# Side-chain substitutions in a minibinder against an AdoMet activation domain protein

The target is an AdoMet activation domain-containing protein from Coriobacteriales.

Target sequence: MSAACAAATGILAGAGSFSPDRSEVLRYLGHRGQELGPELEGRLSAVMARAAAEVRPRWVWRACPVTPGPEGFVVGGTGLVLPGRSMEVLLGDARAVALLAVTCGPGPDAVAARDASRDPVGALVYDACAIDLVEQGADACNDAVDAWAAARGLVPTRRYSPGYGDLPLSVQPALLDALDAGRRLGVTLTESLLMVPMKSVTAVVGIGPA

Starting minibinder: SDESDEESFKFALMYAYMILKLLKELGEDITPEELREALKDFLKANGFDMDDEDLEEIVEEAMQ

The two are predicted to dock like this:
């Protein structure tokens, strides 16, 4: 009812089971329409089925109030500031921002490490499946944000990830901290700000009036 | 460079090797430039944005 009723949540969690999309898997593998042959077709199908059975994307998200500041958009209740022109375009007159983190967990990393030399083709296919599955998890998380915004008569933007445009990877520590993602999802950062596990996605979604 | 750069190089080299094996199974002769482009695309899908100089070094190592 007041400005203090701006859209805000605690940390919300979800998980899903998905099947890799063959066309997306092939796109990640760089397939150019050439025939794969029966042996490789069989391996593709087998690895896709295995990834569907083994990979379980999980996610957390929250909505926070957001205000413009001298160094970028200040995400209320957190240490996160979202700088840059990409955020000016995305967030514009948004009153809130949703923060998202999604992971397939450590399984795909373990498959890659185990199989890179003994079955590199199978390992690459599994990795491509896991890329598609973490993106499907991100879509499902995004659907939850969209539904939450719609229930409040608010309009979400598209999701936007650190490392694209001029939104620097240096925001990742504060973004993950705001979601308690280390404890909740096991998602951490290397010194170079790469996410561990590798099949992990972070993003922000602006939320504002119609 | 530091240990973080070495980890990124190691992961990218692993992917370059796996891509080479797939292309070999497809019966494709692949140039260093073709591998670099495939690797760049695959790394971007995995959240890596490596510059072209690093990619060239990785491709040279993978193809030796």
């Amino acid at each position: 009812m007041s400005a203090a009723c701006a859209a805000a949540t605690g940390i919300l969690a979800g998980a899903g089971s998905f099947s890799p999309d063959r066309s997306e898997v092939l796109r990640y593998l760089g397939h150019r329409g050439q025939e794969l042959g029966p042996e490789l077709e069989g391996r593709l199908s087998a690895v896709m089925a295995r990834a569907a059975a083994e990979v379980r994307p999980r996610w957390v998200w929250r909505a926070c109030p957001v205000t413009p500041g001298p160094e970028g958009f200040v995400v209320g209740g957190t240490g996160l500031v979202l700088p840059g022109r990409s955020m000016e375009v995305l967030l514009g007159d948004a009153r809130a921002v949703a923060l998202l983190a999604v992971t397939c967990g450590p399984g795909p990393d373990a498959v890659a490490a185990r199989d890179a030399s003994r079955d590199p083709v199978g390992a690459l296919v599994y990795d491509a499946c896991a890329i598609d599955l973490v993106e499907q998890g991100a879509d499902a998380c995004n659907d939850a944000v969209d539904a939450w915004a719609a229930a409040r008569g608010l309009v979400p933007t598209r999701r936007y990830s650190p490392g694209y445009g001029d939104l620097p990877l240096s925001v990742q520590p504060a973004l993950l901290d705001a979601l308690d993602a280390g404890r909740r999802l096991g998602v951490t950062l290397t010194e170079s700000l790469l996410m561990v596990p590798m099949k992990s996605v972070t993003a922000v979604v602006g939320i504002g009036p119609a | 460079s530091d240990e973080s750069d070495e980890e990124s190089f190691k992961f990218a080299l692993m992917y370059a090797y796996m891509i080479l094996k797939l292309l070999k199974e497809l019966g494709e002769d692949i140039t260093p430039e073709e591998l670099r482009e495939a690797l760049k695309d695959f790394l971007k899908a995995n959240g890596f944005d490596m510059d072209d100089e690093d990619l060239e070094e990785i491709v040279e190592e993978a193809m030796q």

All structures and binding effects here are computed estimates, and none has been tested experimentally.

## 1. Binder positions 7 and 48

This design has arginine in place of Glu7 and methionine in place of Phe48. Glu7, in the first helix, has no stable target contact, while the loop residue Phe48 rests on target Leu194 and Met198.

Predicted binding surpasses that of the starting design, so this becomes the working design. Arg7 grazes target Thr190 and Val196, and Met48 keeps the phenylalanine's partners. Arginine's reach or methionine's flexibility may help, but their effects cannot be separated.

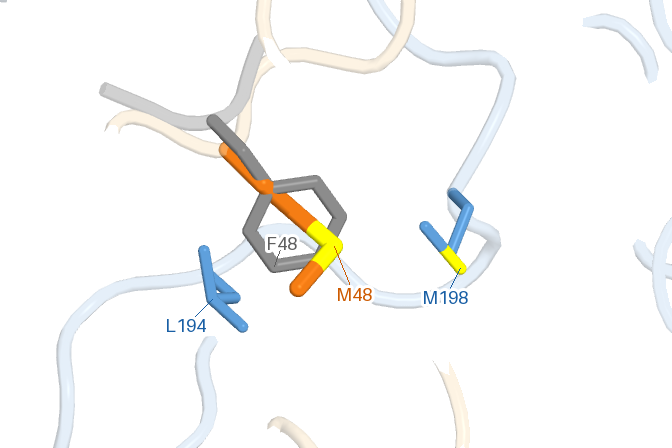
Methionine replacing Phe48 near target Leu194 and Met198, with the old side chain gray, the new one orange and target residues blue. These views use one predicted model apiece and draw its polar contacts as dashes; the text goes by what most predictions agree on, which may be fewer bonds.

## 2. Binder positions 22 and 26

In the first helix, phenylalanine goes in place of Leu22 and arginine in place of Leu26. Leu22 lies against target Leu29, Leu40, Val121 and Leu124, and Leu26 against target Leu36 and Leu40.

With these substitutions, the binder is expected to grip far more loosely than the working design, which stays. No reliable bound arrangement emerges. A charge among the target's leucines is a plausible cause, although the added ring could contribute.

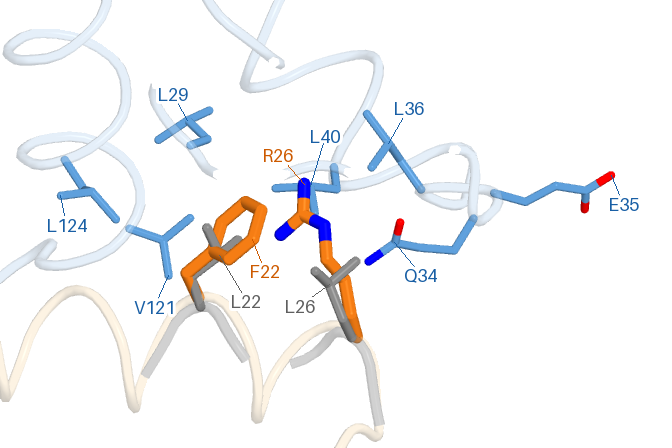
Phe22 and Arg26 laid onto the earlier design's pose, near target Leu29, Leu36, Leu40, Val121 and Leu124.

## 3. Binder positions 25 and 28

Here methionine stands in place of Glu25 and asparagine in place of Glu28. Glu25 forms a salt bridge with target Arg43 and touches target Val121. Glu28, in the following loop, pairs with target Arg32 and hydrogen-bonds to target Gln34.

The pair is predicted to weaken binding and is dropped. Met25 meets target Leu40 and Val121, Asn28 only brushes target Arg32 and Gln34, and binder Leu26 gains contact with that glutamine. The new packing probably cannot repay the lost charge pairing.

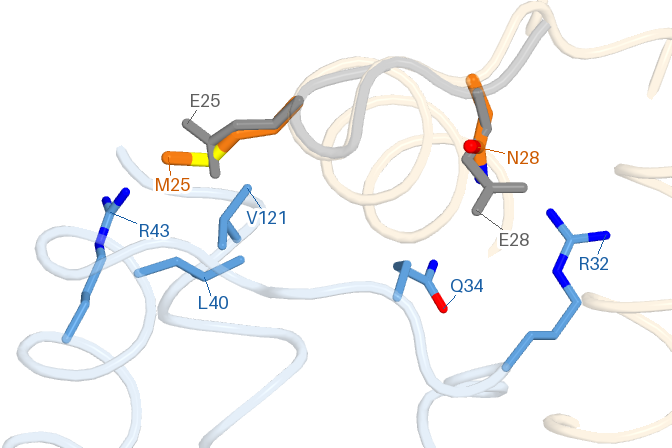
Methionine replacing Glu25 and asparagine replacing Glu28, beside target Arg32, Gln34, Leu40, Arg43 and Val121.

## 4. Binder position 21

This design has asparagine in place of Lys21, a first-helix residue that leans on target Pro120.

Modelled recognition of the target is intact, and the working design stays as it is. Asn21 touches the same proline, suggesting that this contact needs neither lysine's length nor its charge.

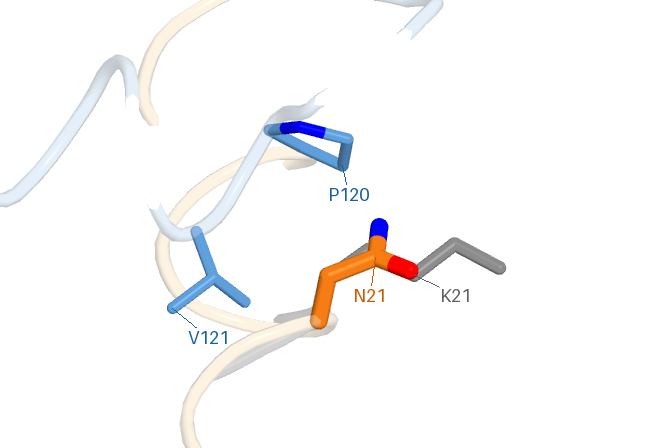
Asparagine replacing Lys21, near target Pro120 and Val121.

## 5. Binder positions 22 and 25

Isoleucine goes in place of Leu22 and phenylalanine in place of Glu25. The leucine sits among target Leu29, Leu40, Val121 and Leu124, while the glutamate pairs with target Arg43 and touches target Val121.

Computed binding trails that of the working design by a wide margin, and both substitutions are discarded. The binder's placement becomes uncertain. Isoleucine branches near the backbone and may fit poorly, while phenylalanine cannot form a salt bridge. Either could be responsible.

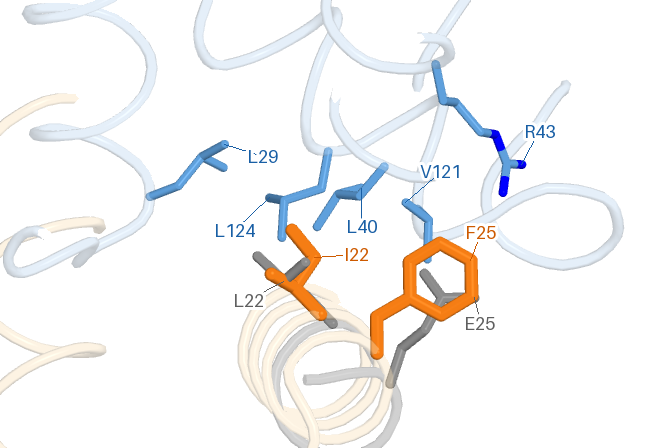
Isoleucine replacing Leu22 and phenylalanine replacing Glu25, near target Leu29, Leu40, Arg43, Val121 and Leu124.

## 6. Binder position 45

This design has leucine in place of Ala45, which faces target Tyr28 and Ile131 from the second helix.

The binder is now predicted to grip more tightly, and Leu45 enters the working design. It keeps both partners, while binder Asn46 loses contact with target Ile131. The larger nonpolar side chain probably fills space that alanine's methyl group leaves open.

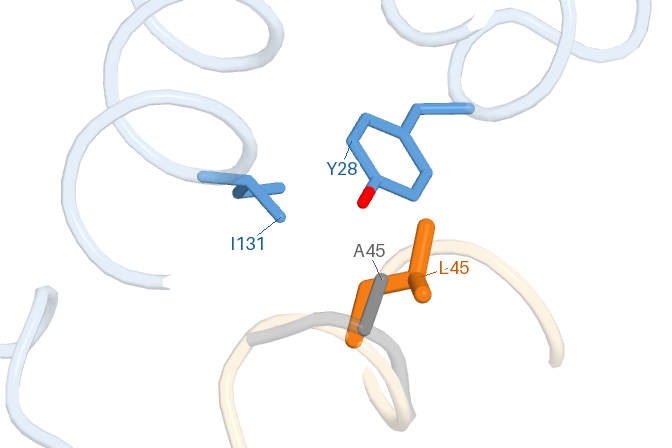
Leucine replacing Ala45, beside target Tyr28 and Ile131.

## 7. Binder position 48

Leucine goes in place of Met48, the loop residue lying on target Leu194 and Met198.

The substitution is predicted to leave binding about unchanged, and the working design keeps methionine. Leu48 makes no lasting target contact, so the packing at this position appears to contribute little.

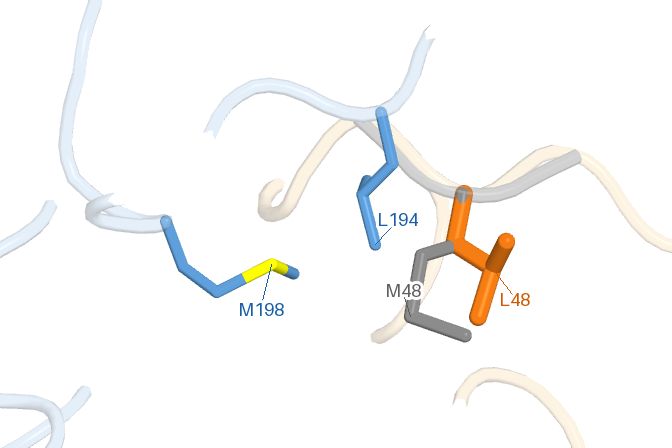
Leucine replacing Met48, near target Leu194 and Met198.

## 8. Binder positions 22 and 46

Here arginine stands in place of Leu22 and aspartate in place of Asn46. Leu22 touches target Leu29, Val121 and Leu124. Asn46, at the end of the second helix, hydrogen-bonds to target Asp127 and Lys199 and rests on target Met198.

Predicted recognition is much poorer, with no dependable model of the complex, and neither substitution is kept. Both are chemically suspect: arginine brings charge to a nonpolar patch, and aspartate may repel target Asp127, to which asparagine can donate a hydrogen bond.

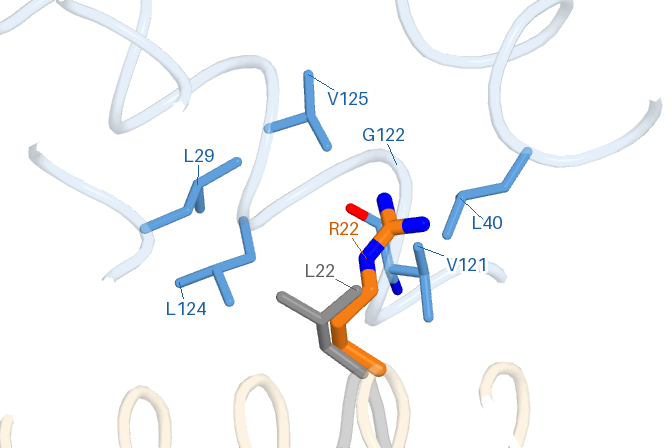
Arginine replacing Leu22, laid onto the earlier design's pose near target Leu29, Leu40, Val121 and Leu124.

## 9. Binder positions 25 and 26

This design has methionine in place of Glu25, the partner of target Arg43, and lysine in place of Leu26, which contacts target Leu36 and Leu40.

Modelled binding falls far behind that of the working design, which is retained. The binder finds no convincing position. Met25 still allows a bound model in design 3, so suspicion falls on the lysine's charge beside the target's leucines, though the designs also differ elsewhere.

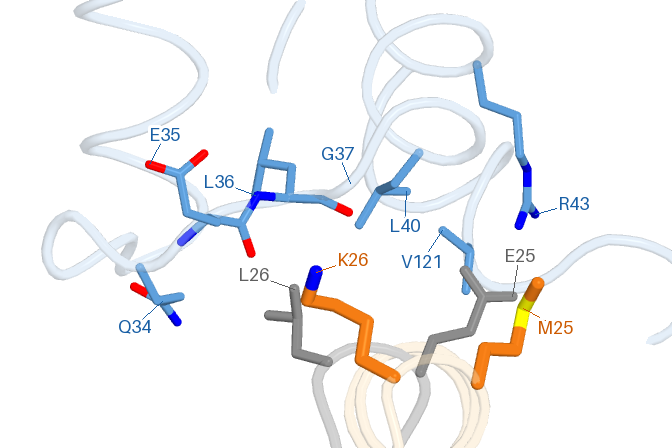
Met25 and Lys26 laid onto the earlier design's pose, near target Leu36, Leu40, Arg43 and Val121.

## 10. Binder position 15

Alanine goes in place of Tyr15, a first-helix residue that both lies against target Asp127 and hydrogen-bonds to it.

The binder is expected to hold the target far more loosely, so tyrosine stays. No trustworthy complex is obtained, and here a single substitution is responsible. Alanine removes both ring and hydroxyl, so the cost may come from lost packing, lost hydrogen bonding or both.

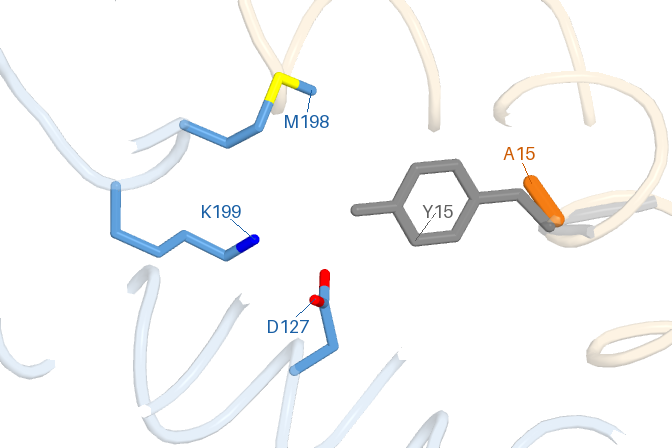
Alanine replacing Tyr15, laid onto the earlier design's pose near target Asp127, Met198 and Lys199.

## 11. Binder positions 26 and 46

Here phenylalanine stands in place of Leu26 and tryptophan in place of Asn46. Leu26 meets target Leu36 and Leu40, while Asn46 links target Asp127 and Lys199 and touches target Met198.

The pair is predicted to weaken binding sharply and is set aside. The bound arrangement is unresolved. Either ring may crowd the interface, and tryptophan is unlikely to reproduce asparagine's hydrogen bonding.

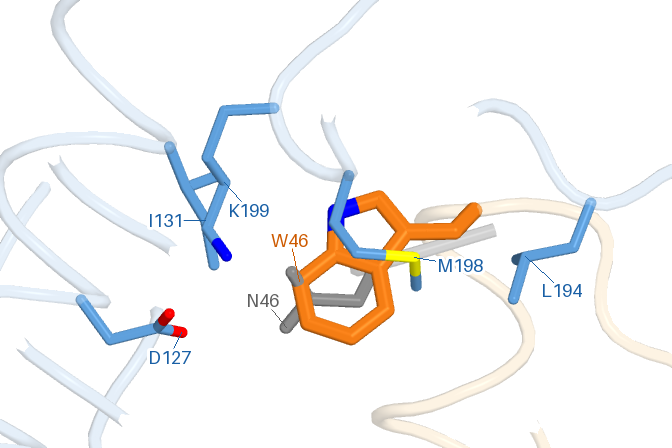
Tryptophan replacing Asn46, near target Asp127, Ile131, Leu194, Met198 and Lys199.

## 12. Binder positions 42 and 47

This design has valine in place of Phe42 and asparagine in place of Gly47. From the second helix, Phe42 spans target Tyr28, Leu124, Asp127, Ala128 and Ile131. Gly47, in a loop, just reaches target Leu194.

Computed recognition is far poorer, with no credible placement of the binder, and the working design stands. Valine probably leaves a cavity where the ring sits, though replacing glycine could also strain the loop.

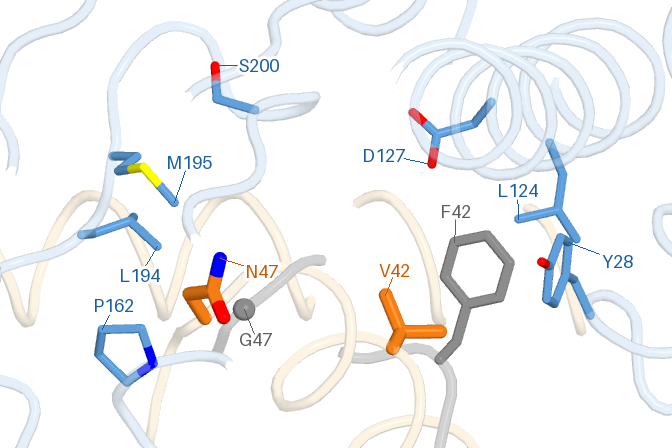
Val42 and Asn47 laid onto the earlier design's pose, near target Tyr28, Leu124, Asp127 and Leu194.

## 13. Binder positions 4 and 25

Glycine goes in place of Ser4 and tyrosine in place of Glu25. Ser4, early in the first helix, skims target Thr190, Glu191 and Ser192. Glu25 pairs with target Arg43.

Predicted binding trails that of the working design, and neither substitution carries forward. Gly4 only grazes target Ser192. Tyr25 hydrogen-bonds to target Glu39 and lies against it and target Leu40 and Val121. Again, new contacts seem not to replace the salt bridge, although glycine may also loosen the helix.

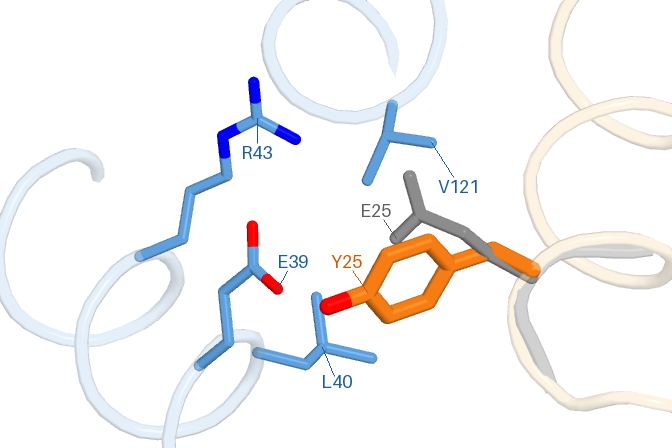
Tyrosine replacing Glu25, among target Glu39, Leu40, Arg43 and Val121.

## 14. Binder positions 11 and 38

Here isoleucine stands in place of Phe11 and arginine in place of Ala38. Phe11, in the first helix, rests on target Met198, while Ala38, in the second, has no regular target contact.

With both substitutions, the binder is predicted to grip more tightly, and this becomes the working design. Ile11 keeps the methionine contact. Arg38 hydrogen-bonds to the backbone of target Gly30, despite the like charge of target Arg32 nearby. Binder Tyr15 gains a hydrogen bond to target Lys199, and binder Leu26 loses target Leu36. The added hydrogen bonds may explain the gain, but neither substitution can be credited alone.

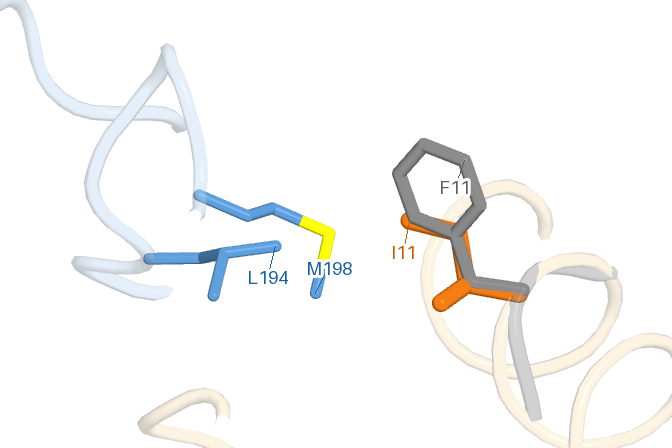
Isoleucine replacing Phe11, near target Leu194 and Met198.

## 15. Binder positions 4 and 22

This design has isoleucine in place of Ser4 and phenylalanine in place of Leu22. Ser4 now hydrogen-bonds to target Ser192, including its backbone, and Leu22 touches target Leu29, Val121 and Leu124.

The pair is predicted to leave binding much the same and is not adopted. Ile4 loses contact, but binder Asp5 hydrogen-bonds to target Ser192, perhaps compensating. Phe22 keeps target Leu29 and Leu124, and binder Glu25 shifts its packing from target Val121 to Leu40. A ring can apparently fit here, which points toward Arg26 as the problem in design 2, although the surrounding sequence differs.

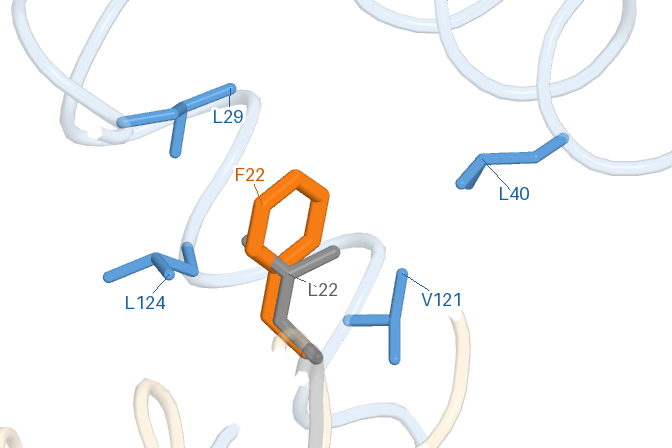
Phenylalanine replacing Leu22, near target Leu29, Leu40, Val121 and Leu124.

## 16. Binder position 56

Aspartate goes in place of Glu56, a third-helix residue with no persistent target contact.

Modelled recognition is essentially unchanged, and the working design keeps glutamate. Asp56 also stays clear of the target, although binder Leu26 regains target Leu36. Shortening a side chain outside the interface while keeping its charge presumably disturbs little.

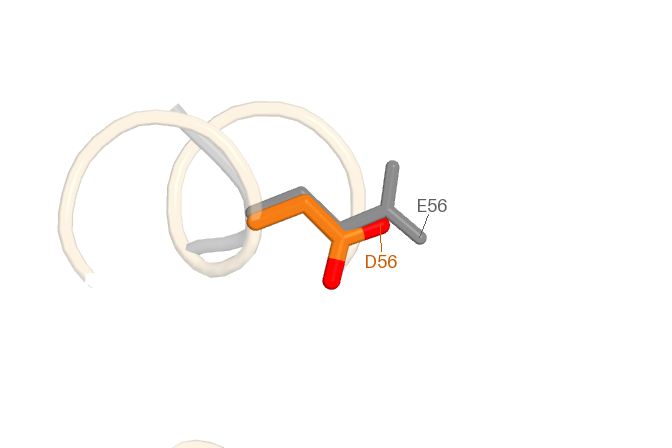
Aspartate replacing Glu56, with no target residue close enough to draw.

## 17. Binder positions 21 and 36

Here alanine stands in place of Lys21, which touches target Pro120, and lysine in place of Arg36, a second-helix residue without stable target contact.

Predicted binding resembles that of the working design, which stays. Ala21 still meets the proline, and Lys36 remains unengaged. Binder Arg38 and Lys44 gain hydrogen bonds to the backbone of target Leu29 and Gly163, respectively. Binder Leu26 regains target Leu36, while binder Tyr17 loses target Pro120. These shifts bring no clear net benefit, and position 21 again appears tolerant.

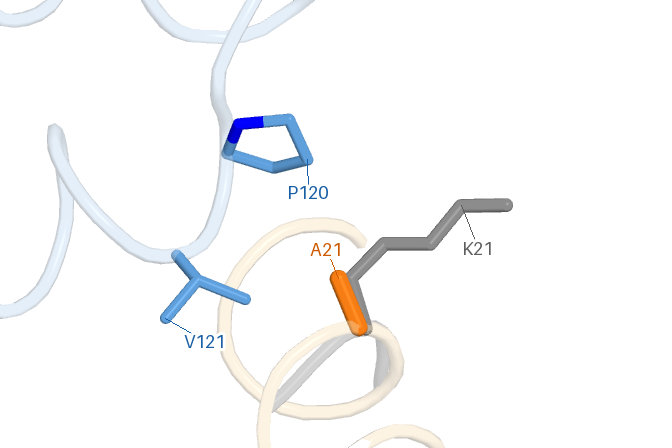
Alanine replacing Lys21, near target Pro120 and Val121.

## The resulting design

Design 14 is the best overall, carrying Arg7, Ile11, Arg38, Leu45 and Met48. Its interface is modelled with confidence, and its predicted binding is far better than that of the starting design.

Final sequence: SDESDERSFKIALMYAYMILKLLKELGEDITPEELRERLKDFLKLNGMDMDDEDLEEIVEEAMQ

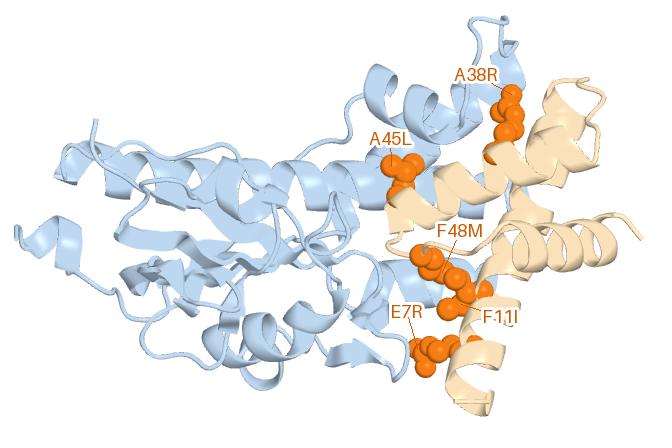
The final complex, with the target pale blue, the binder pale orange and side chains that differ from the start as orange spheres.

## What the predictions favor for this target

The predictions favor a nonpolar face built from the binder's first two helices. Leu22 and Leu26 suit the patch formed by target Leu29, Leu40, Val121 and Leu124, and position 22 can also accept phenylalanine. Binder Met14, Met18 and Ile19 extend this face across target Ala112 to Leu124, though they remain unvaried. Against target Tyr28 and Ile131, the models favor a large ring at binder position 42 and leucine over alanine at 45.

Around this packing, the favored polar groups match particular partners: binder Tyr15 and Asn46 at target Asp127 and Lys199, binder Glu25 at target Arg43, and binder Glu28 near target Gln34 and Arg32. Binder Arg7, Ile11, Arg38 and Met48 arrive in beneficial pairs, so their individual value is uncertain. Binder positions 21, 36, 48 and 56 tolerate the alternatives tried.

The predictions argue against charge at binder positions 22 and 26, shrinking Tyr15 or Phe42, placing an acid or a bulky ring at 46, and trading the Glu25 salt bridge for packing. Of these warnings, only the one for Tyr15 rests on an isolated substitution; the others are inferred from pairs.